Target, Immunity protein Imm33 domain-containing protein from Bacillota: MAATINSSYGACLVSKNIYNGKGKLKWCVREDSTRGVDNGWRFLSEIDSEEYLADSNNWCILAYESVIEIEPAVLAIYDMPVGTELTLMQEGKRKFFIDTNTGKEITLYK

Starting nanobody, numbered sequentially along the chain: QVQLVESGGGLVQVGGSLRLSCVVSGSIGDDYLLGWYRQAPGKRREMVADILSSGSTNYAGSVKGRFTISRDNAKKTSYLQMNNVKPEDTGVYYCRLISDDSYWGQGTQVTVSS

Predicted complex (target, then binder):
């Protein structure tokens, strides 16, 4: 029998600008959640204003797999704990995460 | 309680087309993600496509340009139009709904023959 598939990655909240391709995924926050499949991840676009993000209609719920398809780099952070705040950086071909508050690059295992 | 029932699977020749349907029944709000996943024997289930209530879509790279997901919100139905099918598309196709919880259908078999 196949493993319990629906608990593999869970679901998360994503700025509609990311889903629609209007802005690139830039910021990642993991929040505590009381909802069943919600894994607590929140993904924000580089173009999102405070007003945009304050409107709940500008967010969508996605399977984590859908976010990985949009931005593969988020696979590496899947297991990071609640309270994590990251910024996705790119230097040439290299994508990496920094801690948004300290600016320090995060060491990720593959 | 929410239930999802897939239909439209079957045998299709390489390069052919097939349309899958998924009907949602039960009490659910208006804002939920509908998606299609597939699983080949001995492999893990993989995302194929999903669609927001707004009509916005996302696709796995392996099906982009060949498959089209759509939805009819009034009928609470999701469709997957599969065009130019390849042997690699063979598998069980599952409908998925995500809201406060995640729901799966029972799956419908698609077999691509040469």
């Amino acid at each position: 029998m196949a493993a319990t598939i629906n608990s593999s990655y869970g679901a998360c909240l994503v700025s509609k600008n990311i889903y629609n391709g209007k802005g690139k995924l830039k910021w990642c926050v993991r929040e505590d959640s009381t909802r069943g499949v919600d894994n607590g991840w929140r993904f924000l676009s580089e173009i999102d204003s405070e007003e945009y993000l304050a409107d709940s209609n500008n967010w969508c719920i996605l399977a984590y797999e859908s976010v990985i398809e949009i931005e593969p780099a988020v696979l590496a952070i899947y297991d990071m704990p609640v309270g994590t705040e990251l910024t996705l950086m790119q230097e040439g071909k290299r994508k990496f995460f920094i801690d948004t508050n300290t600016g320090k690059e995060i060491t990720l295992y593959k | 309680q929410v239930q999802l029932v897939e239909s439209g699977g079957g045998l299709v020749q390489v390069g052919g087309s097939l349309r899958l349907s998924c009907v949602v029944s039960g009490s659910i709000g208006d804002d939920y993600l509908l998606g299609w996943y597939r699983q080949a024997p001995g492999k893990r289930r993989e995302m194929v496509a999903d669609i927001l209530s707004s009509g916005s879509t996302n696709y796995a790279g392996s099906v982009k340009g060949r498959f089209t997901i759509s939805r009819d919100n009034a009928k609470k139905t999701s469709y997957l139009q599969m065009n130019n099918v390849k042997p690699e598309d063979t598998g069980v196709y599952y409908c998925r709904l995500i809201s406060d919880d995640s729901y799966w259908g029972q799956g419908t078999q698609v077999t691509v023959s040469s």

All structures and binding effects described here are computed, not measured.

## Design 1: D100Y

The swap D100Y replaces a CDR3 aspartate that forms a salt bridge with target R35. The variant's predicted grip on the target is tighter than before. Y100 packs against target R35 and I61 and makes a backbone-to-backbone hydrogen bond with V37, so a broad aromatic contact apparently outweighs the lost charge pair. This design becomes the parent sequence, the best so far and the basis for further swaps.

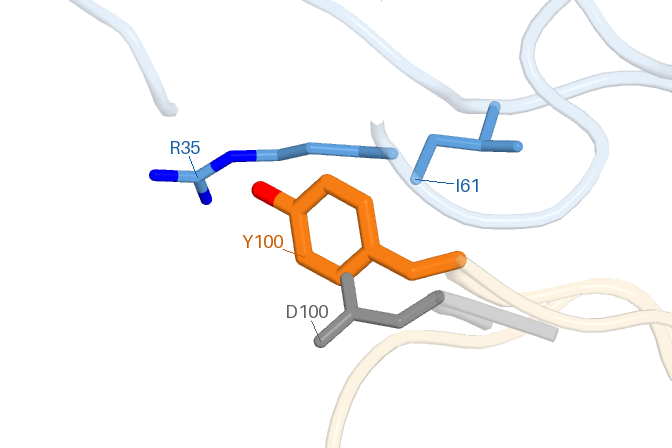
D100Y beside target R35 and I61, with the old side chain gray, the new one orange and target residues blue. In every panel, a dashed line is a polar contact in that particular model; the discussion ignores those that don't recur across predictions.

## Design 2: L52T

In CDR2, L52T puts a smaller, polar residue in place of a leucine resting on target Y19 and C60. Predicted affinity falls sharply. No reliable bound structure emerges, so contacts cannot explain the loss, and the swap is dropped.

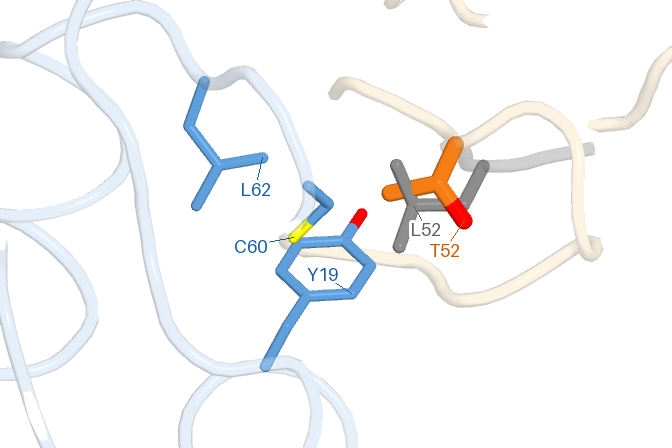
L52T near target Y19, C60 and L62.

## Design 3: L52A

L52A trims the same leucine, which covers target Y19 and C60, to a methyl group. The variant is predicted to bind far less strongly than the parent sequence. Its placement is uncertain, but alanine may be too short to cover that surface. Leucine stays.

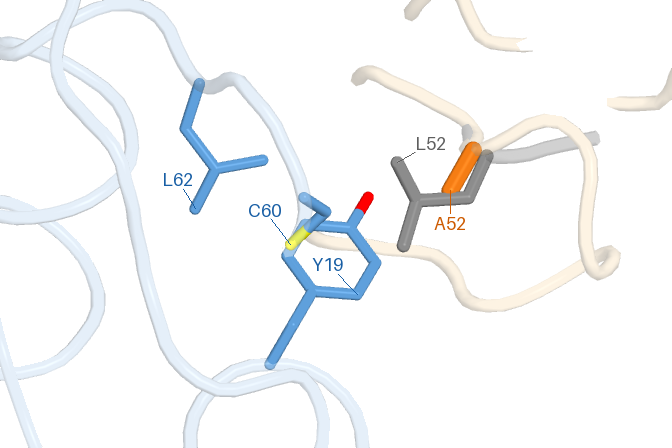
L52A, overlaid on the earlier design's pose, near target Y19, C60 and L62.

## Design 4: I98Y

I98Y changes a CDR3 isoleucine lying against A11 and A63 in the target's strands. Computed affinity sinks far below that of the parent sequence. The model finds no convincing arrangement, perhaps because the ring crowds the strands, and isoleucine is retained.

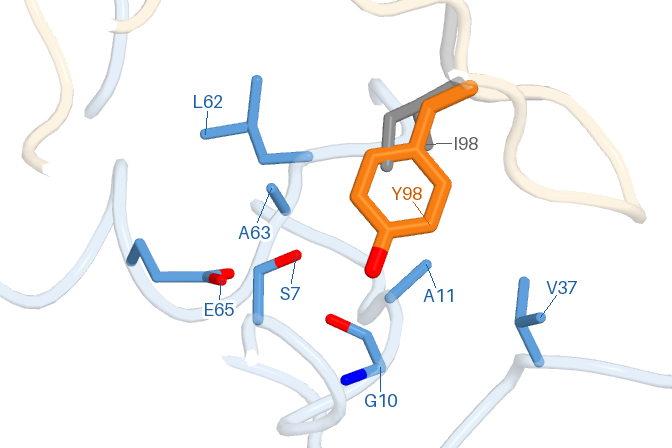
I98Y with target residues including A11, L62 and A63.

## Design 5: S56R

S56R alters a CDR2 serine that sits against target Y19 and shares a backbone hydrogen bond with it. The swap seems to hurt predicted binding badly and is discarded. With no dependable complex to inspect, one can only suggest that a long, charged side chain fits poorly here.

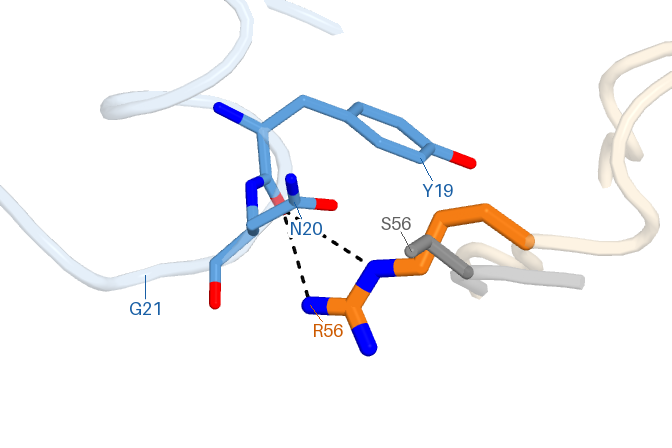
S56R beside target Y19, N20 and G21.

## Design 6: D101I

D101I makes a hydrophobic residue of a CDR3 aspartate that only grazes target G36 and V37. The modelled grip is much looser, and no trustworthy pose results. Such faint original contacts do not explain the loss. Aspartate remains.

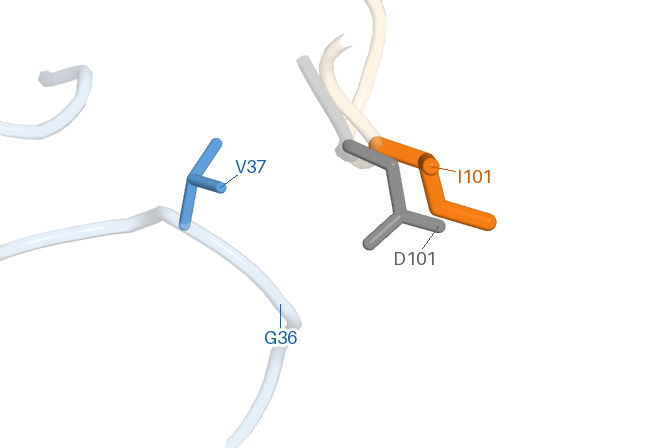
D101I near target G36 and V37.

## Design 7: T57G

T57G removes the side chain of a CDR2 residue that brushes target Y19. Predicted affinity increases. G57 is just as peripheral, but binder N58 gains a hydrogen bond to target S66, suggesting that glycine's flexible backbone lets its neighbor settle better. This becomes the parent sequence.

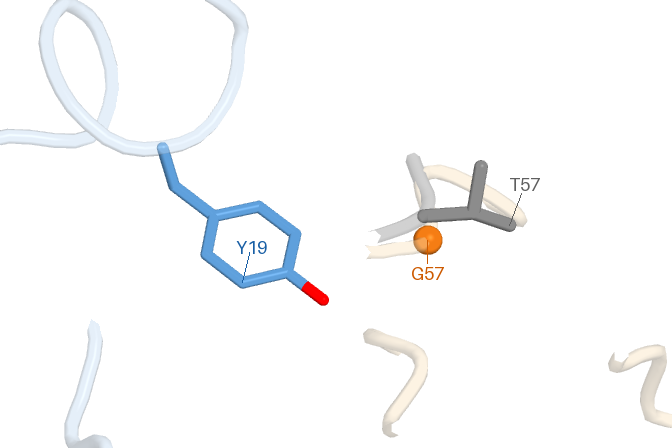
T57G beside target Y19.

## Design 8: S56T and I98F

Binder S56, which packs on target Y19 and hydrogen-bonds to Y19 and N20, becomes threonine, while binder I98, against target I61 and A63, becomes phenylalanine. The variant is expected to bind far more weakly and is set aside. It has no clear binding mode; added bulk at either site could be responsible.

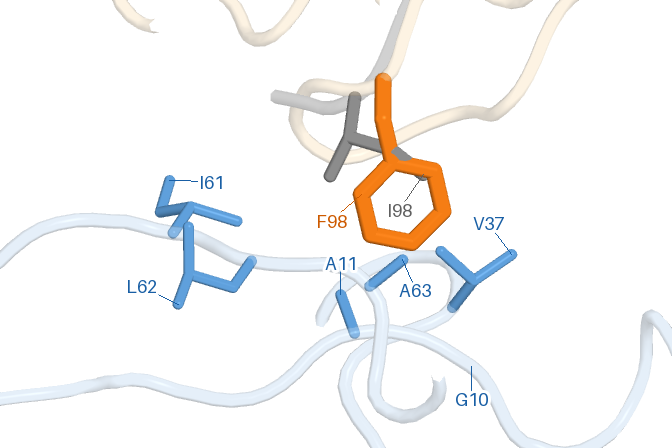
I98F with target residues including I61, L62 and A63.

## Design 9: Y100E and S102D

These swaps place two acids in CDR3. Beforehand, Y100 packs on target I61 and bonds to the V37 backbone, and S102 rests on V37. Computed affinity rises above that of the parent sequence. E100 forms a salt bridge with target R35, D102 still lies against V37, and binder I98 picks up target A11. Extra negative charge near R35 may help, but neither swap can be credited alone. Both are carried forward.

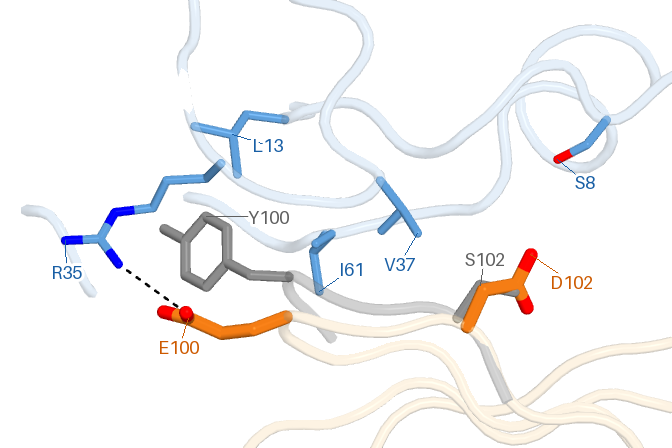
Y100E and S102D with target residues including R35, V37 and I61.

## Design 10: Y59H

Y59H exchanges a CDR2 tyrosine that scarcely reaches target E69. The swap seems not to matter for predicted binding and is not adopted. H59 is equally marginal, which may explain the tolerance. Binder N58 loses its packing on target I70 and its bond to the S66 backbone, and binder D102 leaves target V37, without evident cost.

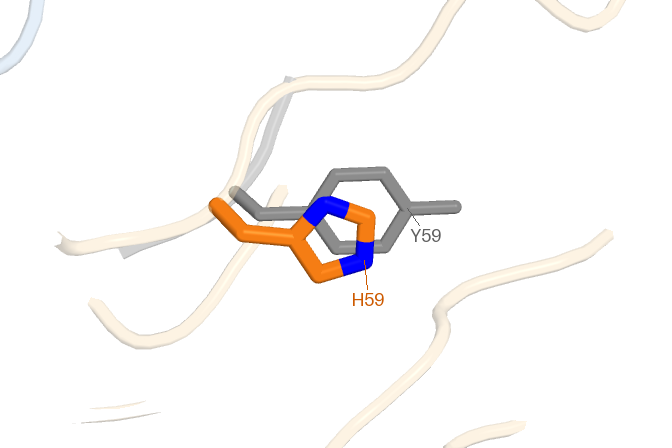
Y59H, with no target residue close enough to be drawn.

## Design 11: D50T and R96W

D50T replaces a CDR2 aspartate hydrogen-bonded to target Y19 and S66, and R96W replaces a CDR3 arginine salt-bridged to target E65. The predicted grip is far looser, with no credible complex. Either swap could disrupt the polar contacts to the target's helices, and neither is kept.

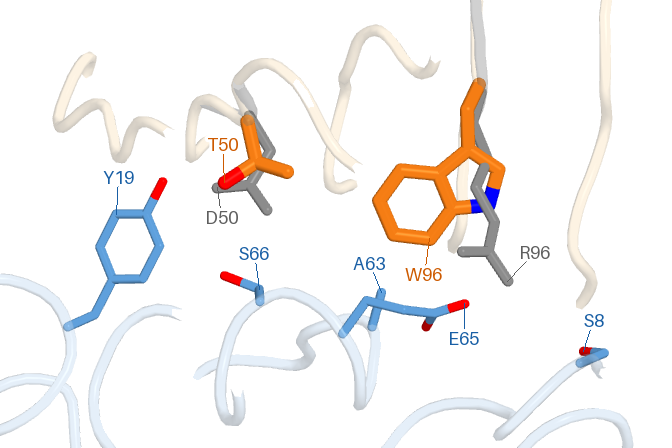
D50T and R96W, overlaid on the earlier design's pose, with target residues including Y19, E65 and S66.

## Design 12: L52T

L52T is now applied to a parent sequence carrying G57, E100 and D102, in which L52 still covers target Y19 and C60. Predicted affinity is maintained. T52 keeps both contacts, binder Y37 gains a hydrogen bond to target E65, and binder I98 loses target A11. The contrast with design 2 suggests that tolerance of threonine depends on the rest of the binder. The parent sequence is unchanged.

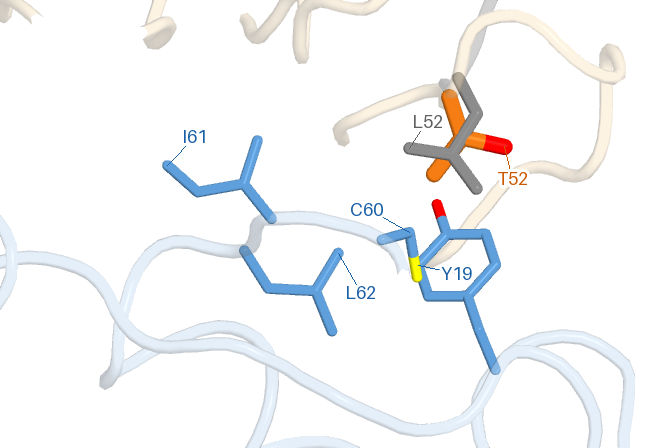
L52T near target Y19, C60, I61 and L62.

## Design 13: G57R

G57R gives a long side chain to the binder glycine at the edge of target Y19. The variant is predicted to bind less strongly, so glycine stays. R57 makes no more than a glancing contact with Y19; like threonine, it may restrict the backbone while offering nothing in return.

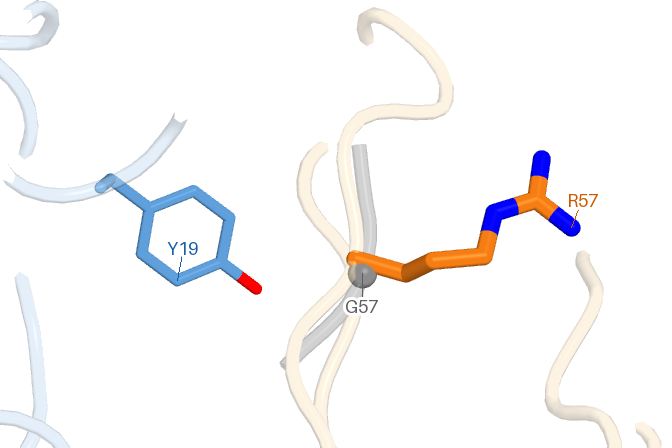
G57R beside target Y19.

## Design 14: Y59H and E100Y

Y59H again alters the binder residue skirting target E69, while E100Y replaces the glutamate paired with target R35. Modelled affinity climbs above that of the parent sequence. Y100 packs on target R35, D38 and I61 and regains the backbone bond with V37. H59 stays peripheral, and binder N58 loses the same contacts as in design 10. Since Y59H alone is neutral there, the tyrosine probably supplies the gain. Both swaps enter the parent sequence.

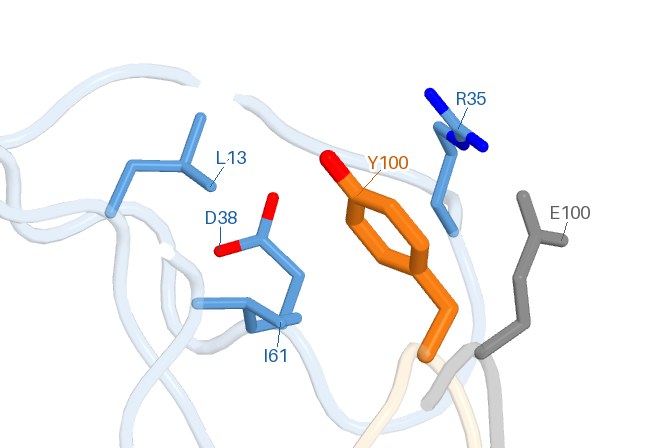
E100Y among target L13, R35, D38 and I61.

## Design 15: Y100D

Y100D restores the starting aspartate in place of the binder ring that spans target R35, D38 and I61 and bonds to the V37 backbone. The swap seems to hurt predicted binding and is rejected. D100 merely skims target G36 and V37, with no salt bridge. Binder I98 gains target I61, but this apparently cannot replace the ring's packing.

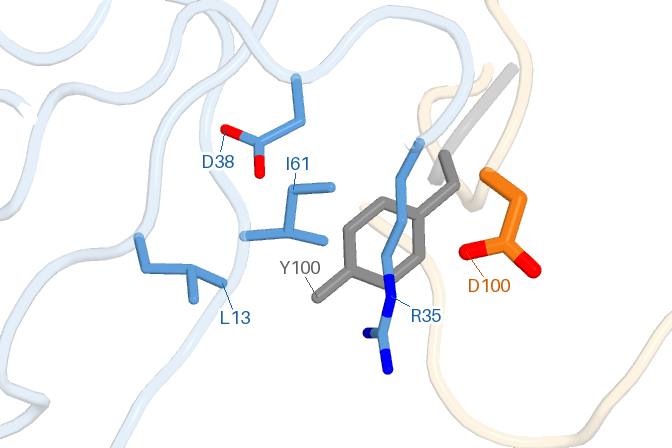
Y100D among target L13, R35, D38 and I61.

## Design 16: L52F and I98F

Phenylalanine replaces both binder L52, on target Y19 and C60, and binder I98, on target L62 and A63. The predicted grip is much looser. Yet F52 keeps its partners and adds a backbone hydrogen bond to Y19, while F98 spreads onto target G10, A11 and V37. Binder N58 regains its bond to the target S66 backbone, and binder D102 loses V37. These contacts do not explain the drop, although every design with a ring at 98 fares badly, hinting at crowding. Neither swap is kept.

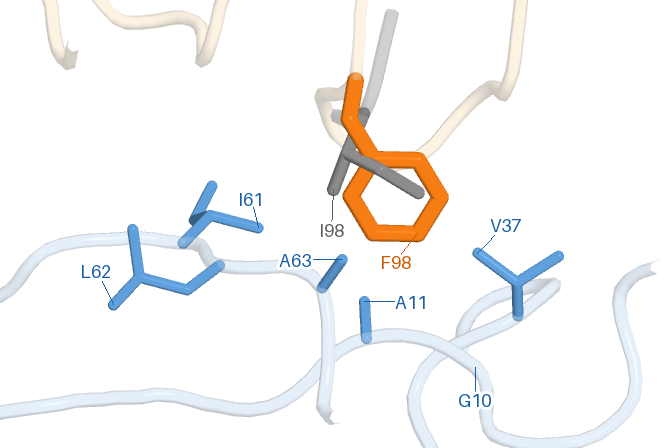
I98F with target residues including G10, A11, V37, L62 and A63.

## Design 17: D101S

D101S changes the CDR3 aspartate lying just within reach of target V37. Predicted affinity holds level, and the parent sequence stands. S101 is similarly remote. Taken with D101I, this suggests that the position needs polarity more than charge.

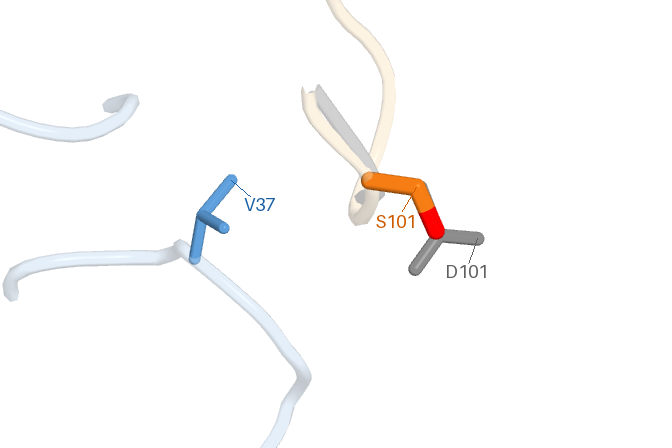
D101S beside target V37.

## What the predictions favor

The best overall is design 14, which carries T57G, Y59H, D100Y and S102D. It is predicted to bind far better than the starting nanobody, with a confidently modelled interface.

Final sequence: QVQLVESGGGLVQVGGSLRLSCVVSGSIGDDYLLGWYRQAPGKRREMVADILSSGSGNHAGSVKGRFTISRDNAKKTSYLQMNNVKPEDTGVYYCRLISYDDYWGQGTQVTVSS

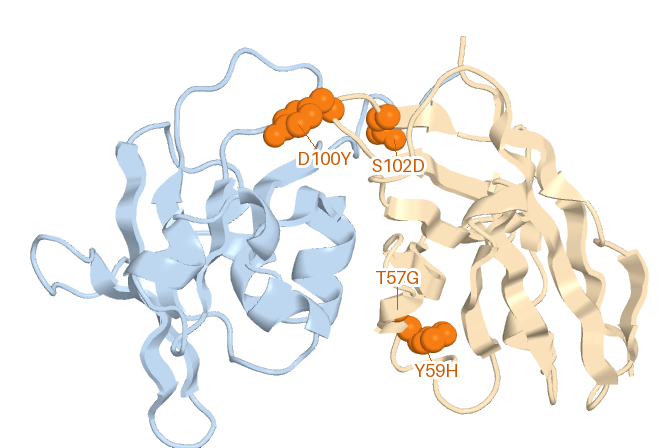
The final complex, with the target pale blue, the binder pale orange and side chains that differ from the start as orange spheres.

At the target loop bearing R35 and V37, the predictions favor tyrosine at binder position 100, where broad packing appears to outdo an acidic side chain. Nearby, they favor a small polar residue at 101 over isoleucine. D102 rests on target V37, though its contribution is never isolated. Against the strand bearing target L62 and A63, binder L33 and I98 provide aliphatic packing, and aromatic rings at 98 are best avoided.

Target Y19 is enclosed by binder D50, L52, S56 and N58. Here the predictions favor a medium-sized side chain at 52, with leucine safer than threonine and alanine poor, a small serine at 56, and glycine at 57. Arginine is unfavorable at both 56 and 57, while 59 accepts tyrosine or histidine.

Along the target helix carrying E65, S66 and E69, binder Y37 and M47 pack, G61 bonds through its backbone, D50 hydrogen-bonds to S66 and R96 pairs with E65. The predictions favor keeping D50 and R96, although they are only tested together. Overall, they favor compact side chains against the target's strands and Y19, with added aromatic bulk reserved for position 100.